The binder, a nanobody, covers an aromatic pocket on the arthropod peptidyl-prolyl isomerase Fkbp12, along with its charged rim and a neighbouring proline-rich loop. All structures here, and all effects on binding, are computed rather than measured.

Target sequence: MGVQVVPIAPGDGSTYPKNGQKVTVHYTGTLDDGTKFDSSRDRNKPFKFTIGKGEVIRGWDEGVAQLSVGQRAKLICSPDYAYGSRGHPGVIPPNSTLTFDVELLKVE

Starting nanobody: QLQLVESGGGLVQAGGSMRLSCAASGSDEYDVIGWHRQAPGKQRELVAAIGRVRTYYDDSVKGRFTISRDNTKNTVYLQMNSLKVEDTAVYYCARLDVMLLGLDYWGQGTQVTVSS

Predicted starting complex, target first:
């Protein structure tokens, strides 16, 4: 189990995030039943975080690190790489596999 | 800018009902809003939460409390029925961050006191 990276569109093939860098992404997150639980695209606001520091779920720290700038991919995160048995009350049920359609916009 | 303002607390007899309001100006449909409570000498606990399509209730309040959202007023409600003395606490409204772990935003709290 873990994070599976399924390519959708290629990136530059050379600029990959390193731990401690700030990354900017767009994403849409869905549950296995098709429910869209969050989307930076619907908010029209790119999402920023520092990669490799546990600011986000493990599936993102490991999965986004595999993308080059410009790449769009699905990150399929098993529960232990997402919110685990607790879930996230009000949005993510316990033991949920999450699919994120992620586009890496920038690394700085 | 997100602002959370709780109202509706007060004194109520056991078995009674009360509705709390959380005016969540600056929130959007993807924000998860939760009600937490903290009784004297206890840690703050999540009571109920409402996201875009799902709700959550702690086992201690299931069947008695109902969380709802009015998107036209950017307000989240907690309807509390069949109140018990052990429901006495300060109730806080919070925006629970989904993607950034550990970053929640809190209101000031409203006191609910249930007398026997």
């Amino acid at each position: 189990m873990g994070v599976q990276v399924v390519p959708i569109a290629p990136g530059d093939g050379s600029t990959y995030p390193k731990n401690g860098q700030k990354v900017t992404v767009h994403y849409t997150g869905t549950l296995d039943d098709g429910t869209k639980f969050d989307s930076s695209r619907d908010r029209n606001k790119p999402f920023k975080f520092t990669i490799g520091k546990g600011e986000v779920i493990r599936g993102w720290d490991e999965g986004v690190a595999q993308l080059s700038v410009g790449q769009r991919a699905k990150l399929i995160c098993s529960p232990d790489y997402a919110y685990g048995s607790r879930g996230h009350p009000g949005v993510i049920p316990p033991n949920s596999t999450l699919t994120f359609d992620v586009e890496l916009l920038k690394v700085e | 800018q997100l602002q959370l303002v709780e109202s509706g607390g007060g004194l109520v007899q056991a078995g009674g009902s009360m509705r709390l309001s959380c005016a969540a100006s600056g929130s959007d449909e993807y924000d998860v809003i939760g009600w937490h409570r903290q009784a004297p000498g206890k840690q703050r606990e999540l009571v109920a939460a409402i996201g875009r399509v799902r709700t959550y209730y702690d086992d201690s309040v299931k069947g008695r409390f109902t969380i709802s959202r009015d998107n036209t007023k950017n307000t989240v409600y907690l309807q509390m029925n069949s109140l018990k003395v052990e429901d006495t606490a300060v109730y806080y409204c919070a925006r629970l961050d989904v993607m950034l772990l550990g970053l929640d935003y809190w209101g000031q709290g409203t006191q609910v006191t249930v007398s026997s």

Numbering runs sequentially along each chain, not by an antibody scheme. Each round mutates the parent, the best design so far. Mutated residues are the binder's, and the residues they touch are the target's.

What does Y30D + D97N + V98S do? Y30 lies against F37, D38, D42 and R43, the D97 backbone hydrogen-bonds to H88, and V98 touches F37, Y83 and V91. The mutations are predicted to impair binding severely. No reliable pose emerges, perhaps because two packing side chains become small and polar.

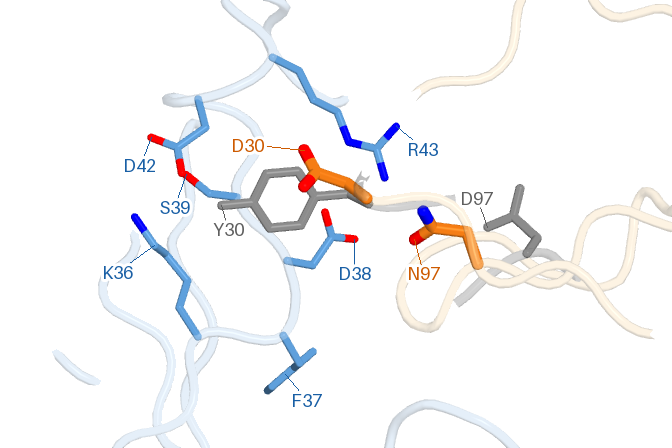
Y30D + D97N laid onto the parent's pose, with old side chains gray, new ones orange and target residues, including F37, D42 and R43, blue. Here and below, any dashes link polar atoms that lie close in one sampled model; the text follows the consensus of the predictions, so the two can differ.

How does D28Y + Y30Q + M99Y fare? D28 forms a salt bridge with R43, Y30 covers the rim, and M99 sits in the pocket of Y27, F47, W60 and F100. The modelled interface deteriorates sharply. The binder cannot be placed with confidence, so contacts offer no explanation.

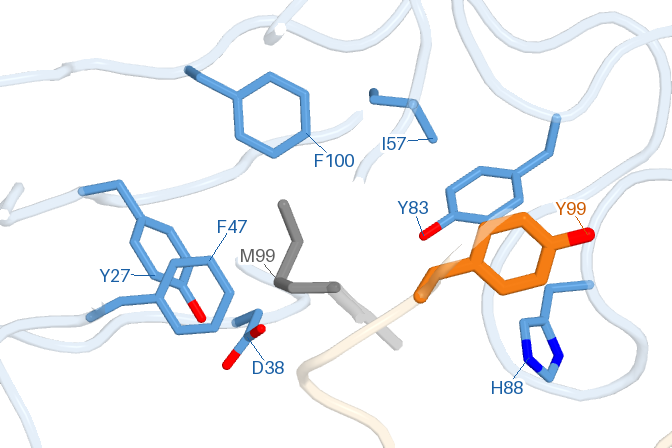
M99Y among target Y27, F47, Y83 and F100.

What follows from L96H + L100R? In CDR3, L96 grazes H88 and L100 rests on F47. The pair is predicted to improve binding and is carried forward. H96 still only brushes H88, while R100 keeps F47 and adds a hydrogen bond to the K48 backbone. Arginine's long stem and polar tip may suit this pocket edge, though neither mutation is tested alone.

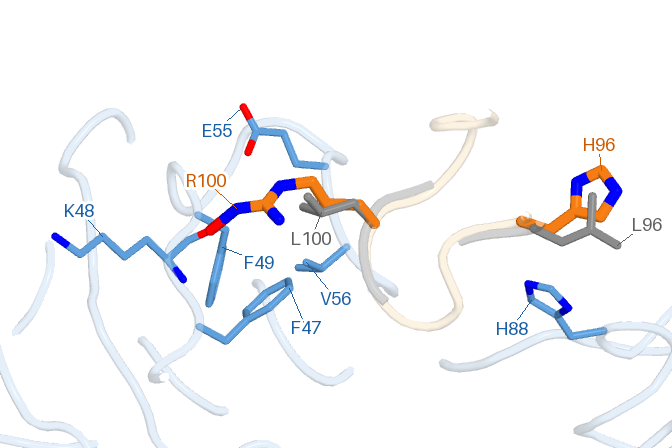
L96H + L100R near target F47, K48, E55 and H88.

What about V53D + D97E + M99I? V53 touches T35, D97 bonds to H88, and M99 occupies the pocket. This set is expected to enhance affinity and becomes the parent. All these contacts persist, and binder R100 gains a salt bridge with target E55. Isoleucine, less flexible than methionine, may cost less to hold in the pocket.

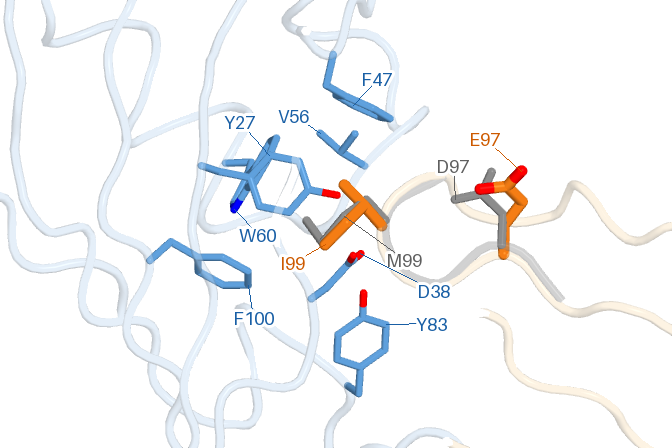
D97E + M99I with target Y27, F47, W60 and Y83.

Does V32M + I99R change the picture? V32 touches V91, and I99 lies among the pocket's rings. The pair is expected to hurt badly. M32 reaches additionally to H88 and P89, but R99 loses W60 and F100 and approaches the positive R43. A charge in this nonpolar cavity is the likely problem.

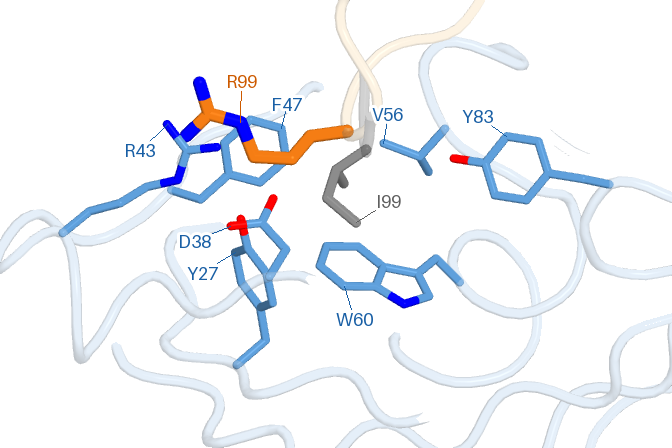
I99R with target Y27, R43, F47 and W60.

What happens with I50F + I99L + L101P? I50 grazes G90, I99 fills the pocket, and L101 lies along E55, V56 and I57, bonding backbone to backbone with E55. The modelled interface deteriorates greatly. L99 retains the pocket contacts, but P101 loses the E55 bond, and binder G51 loses its bond to target G90. Proline has no amide hydrogen to donate, which may explain part of the damage.

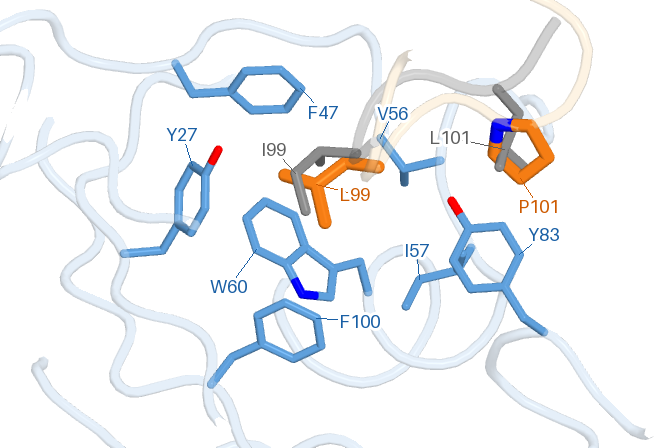
I99L + L101P beside target F47, V56, I57 and W60.

What is the effect of V98I + D104N? V98 touches F37 and bonds through its backbone to Y83, while D104 has no lasting partner. The mutations are expected to help, and both join the parent. I98 keeps those contacts and adds D38. Fuller packing is a plausible reason, although N104, still without a partner, could contribute by removing a charge.

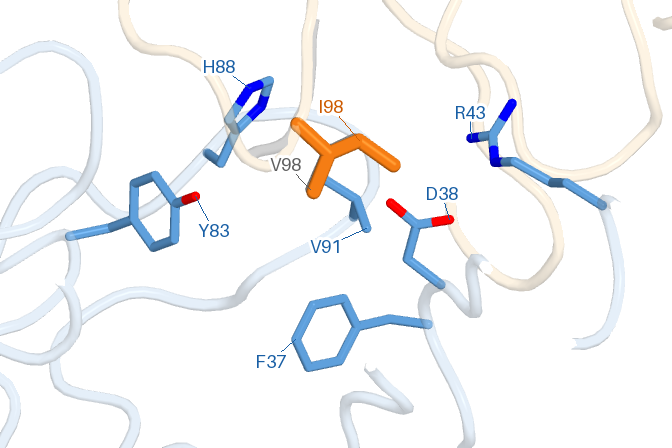
V98I among target F37, D38, Y83 and H88.

How does R54N + Y56R compare? In CDR2, R54 pairs with D33 and lies over G90, V91 and P93, and Y56 rests on P89. This is expected to reduce affinity substantially. Both new residues hydrogen-bond to the target's backbone, but the D33 salt bridge and the packing on V91 and P93 vanish, apparently a poor trade.

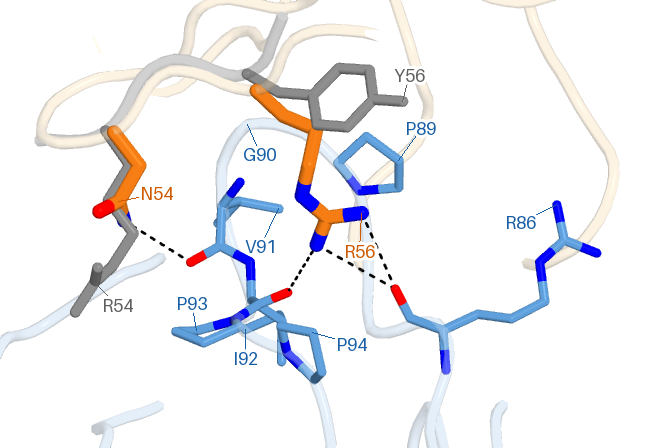
R54N + Y56R along target R86, P89, V91 and P93.

Where does Y30L + D31N + R100G lead? Y30 covers the rim, D31 pairs with R43, and R100 holds F47 and K48. The set is predicted to impair binding heavily. L30 and N31 disengage, G100 only skims the surface, and the salt bridges of binder D28 and R54 also go, suggesting that CDR1 lifts away and the pose shifts.

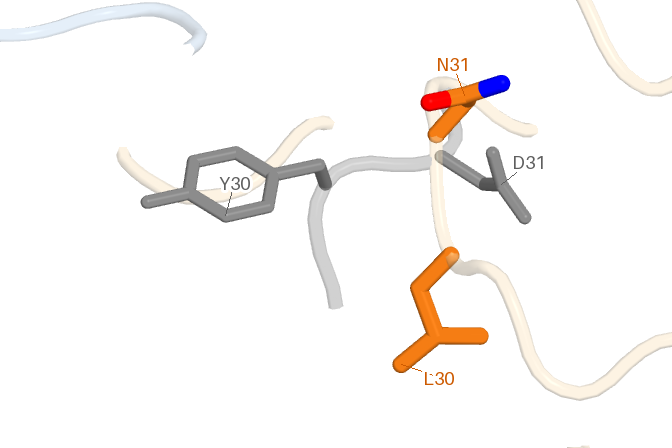
Y30L + D31N, with the parent laid onto the new pose and no target residues drawn.

What comes of Y30T + R52K + Y56H? Y30 hydrogen-bonds to D42 on the rim, R52 bonds to the K36 backbone, and Y56 touches P89. The modelled interface deteriorates. H56 keeps P89, but T30 and K52 find no steady partners, and both salt bridges to target R43 disappear. The tyrosine may help position its acidic neighbours.

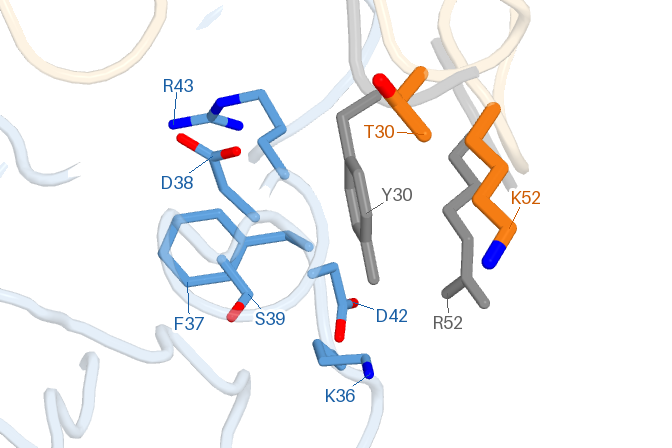
Y30T + R52K near target K36, F37, D42 and R43.

And Y30H + D53E? Y30 spans the rim from F37 to R43, and D53 touches T35. This pair is expected to hurt. H30 just reaches D42, and E53 scarcely meets T35. Binder R52 gains a salt bridge to target D42, but binder D28 and D31 lose theirs to R43, so histidine seems unable to support CDR1 as tyrosine does.

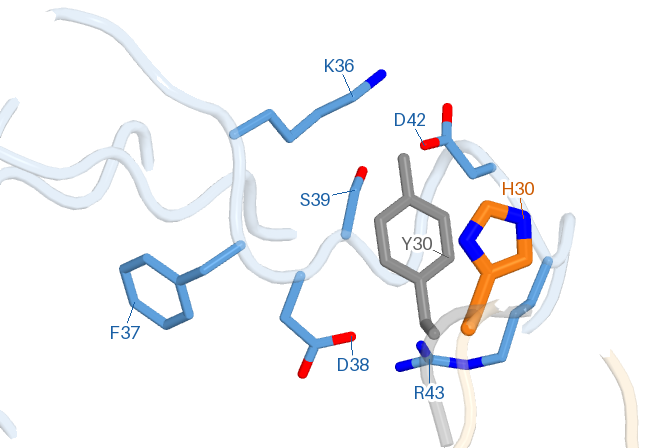
Y30H beside target F37, D38, D42 and R43.

What does R54L + I99W + R100D bring? R54 pairs with D33, I99 contacts the pocket's rings and V56, and R100 holds F47 and K48. Predicted affinity falls steeply. L54 loses the salt bridge and D100 disengages. W99 keeps the pocket contacts, yet binder L101 loses target E55 and V56, possibly displaced by the bulky indole.

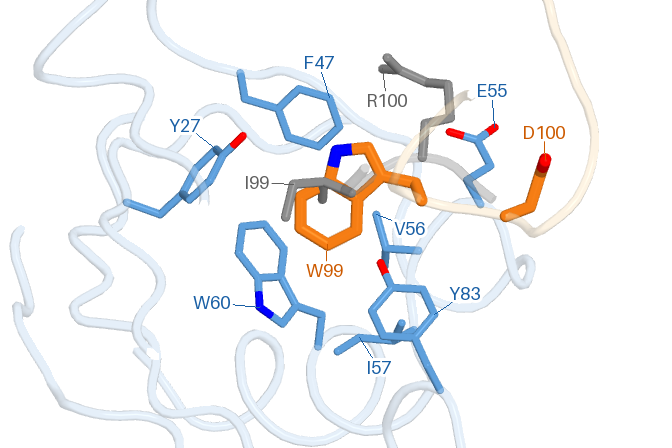
I99W + R100D with target Y27, F47, E55 and W60.

How does the design respond to R54Q + E97R + I98F? R54 bridges to D33, E97 bonds to H88, and I98 lies against F37 and D38. The mutations are predicted to impair binding strongly. F98 packs more widely, but Q54 loses D33, and R97 gives up its H88 bond and sits near R43. Poorer electrostatics may outweigh the added packing.

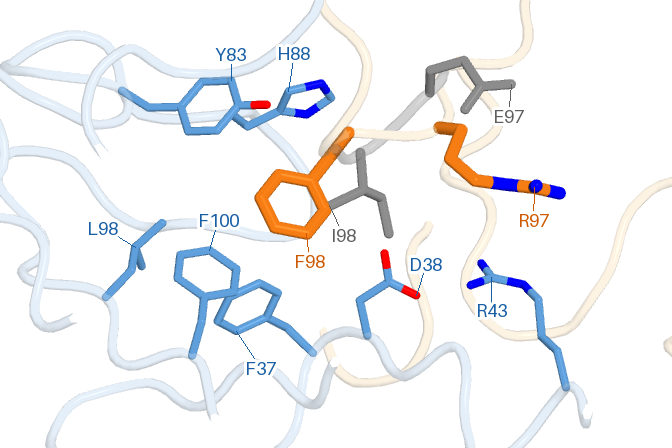
E97R + I98F among target F37, R43, Y83 and H88.

What if the mutations are G51R + R52D? G51 bonds backbone to backbone with G90, and R52 bonds to the K36 backbone. The modelled interface deteriorates markedly. R51 bonds to the F37 backbone instead, D52 has no stable contact, and nearby packing loosens. Glycine may be what lets CDR2 approach the target loop closely.

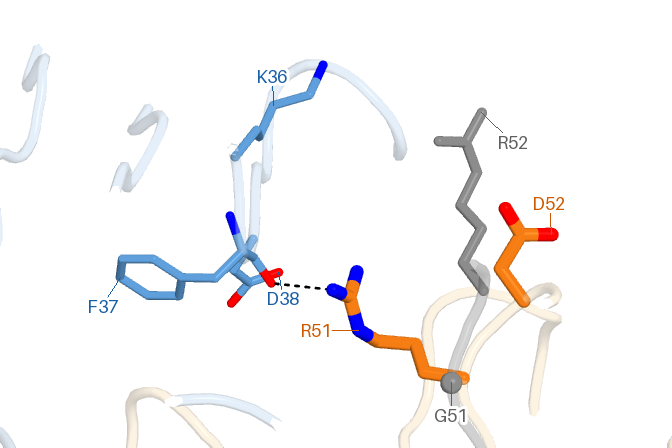
G51R + R52D near target K36, F37 and D38, with the parent laid onto the new pose.

Which way does D31H + I99E go? D31 pairs with R43, and I99 is buried in the pocket. The pair is expected to reduce affinity greatly. H31 loses the salt bridge, while E99 loses V56 and F100 and lies near the acidic D38. Burying a carboxylate beside another is probably costly.

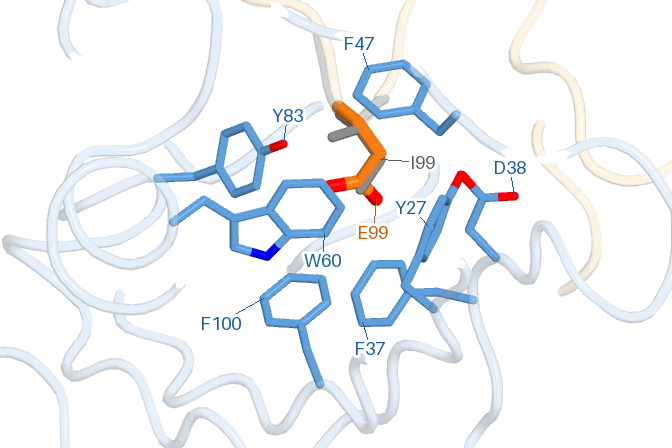
I99E with target Y27, D38, F47 and W60.

What results from Y56I + I99M? Y56 rests on P89, and I99, here returning to methionine, touches the pocket's rings and V56. This is expected to hurt considerably. I56 still meets P89, and M99 loses only target V56. So small a change in contacts does not explain so large an effect.

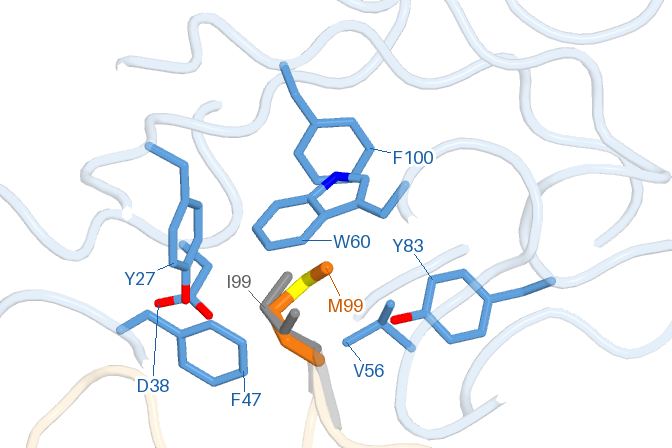
I99M among target Y27, V56, W60 and F100.

How much does Y30F + I99V matter? Y30 packs along the rim and hydrogen-bonds to D42, while I99 reaches target F100. The pair is predicted to impair binding. F30 keeps the rim packing without the hydrogen bond, and V99 falls short of F100. The missing hydroxyl, the shorter side chain or both could be responsible.

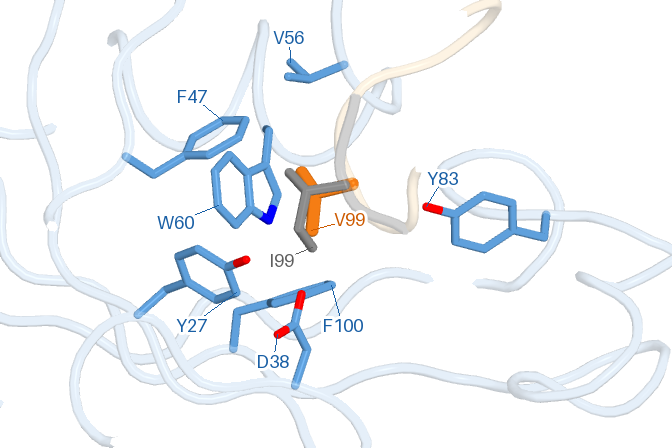
I99V with target Y27, V56, W60 and F100.

What happens under Y30F + R54L + R100M? Y30 bonds to D42, R54 to D33, and R100 to the K48 backbone. The modelled interface deteriorates severely. L54 and M100 still pack against the target, but F30 only brushes the rim and all these polar links are gone. Nonpolar contact alone seems a poor substitute.

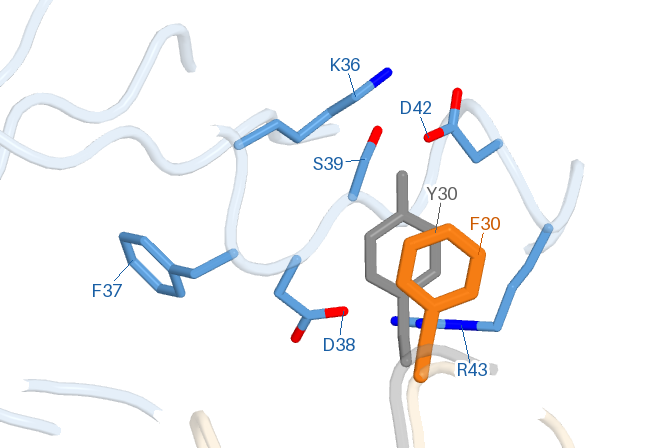
Y30F near target F37, D38, D42 and R43.

How does R54V + I98V + L101R turn out? R54 spans D33 and the proline-rich loop, I98 touches F37 and D38, and L101 lines E55, V56 and I57. A large drop in affinity is expected. V54 retains only G90, V98 loses D38, and R101 loses I57 while gaining a bond to the V56 backbone. The losses probably add up.

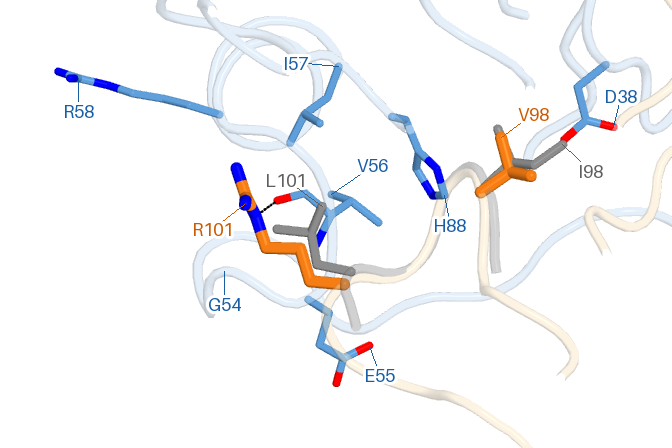
I98V + L101R beside target D38, E55, V56 and I57.

The best design comes from round seven and carries V53D + L96H + D97E + V98I + M99I + L100R + D104N. It is predicted to bind far better than the start, with a confidently modelled interface.

Final nanobody: QLQLVESGGGLVQAGGSMRLSCAASGSDEYDVIGWHRQAPGKQRELVAAIGRDRTYYDDSVKGRFTISRDNTKNTVYLQMNSLKVEDTAVYYCARHEIIRLGLNYWGQGTQVTVSS

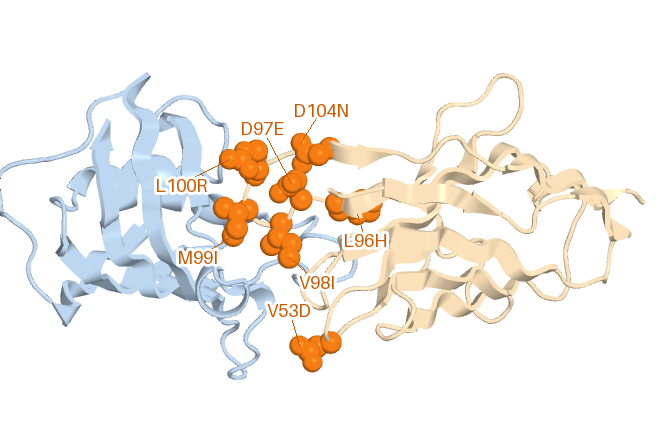
The final complex, with the target pale blue, the binder pale orange and side chains that differ from the start as orange spheres.

The predictions favor a nonpolar CDR3 core surrounded by specific polar contacts, although every mutation comes with others, so single-position preferences are inferences. In the core, they favor binder I99 in the aromatic pocket, I98 against target F37 and D38, and L101 along target E55, V56 and I57 with its backbone bond intact. At the edge, binder R100 both packs on target F47 and bonds to the K48 backbone.

Around that core, the favored binder has tyrosine at 30 to cover the rim and bond to target D42, acids at 28 and 31 facing target R43, and arginine at 54 reaching target D33. It keeps G51 and Y56 against target G90 and P89. The predictions argue against charged or bulky aromatic residues at binder position 99, proline at 101, a positive charge at 97 near target R43, and swaps that preserve packing while giving up the rim's hydrogen bonds and salt bridges.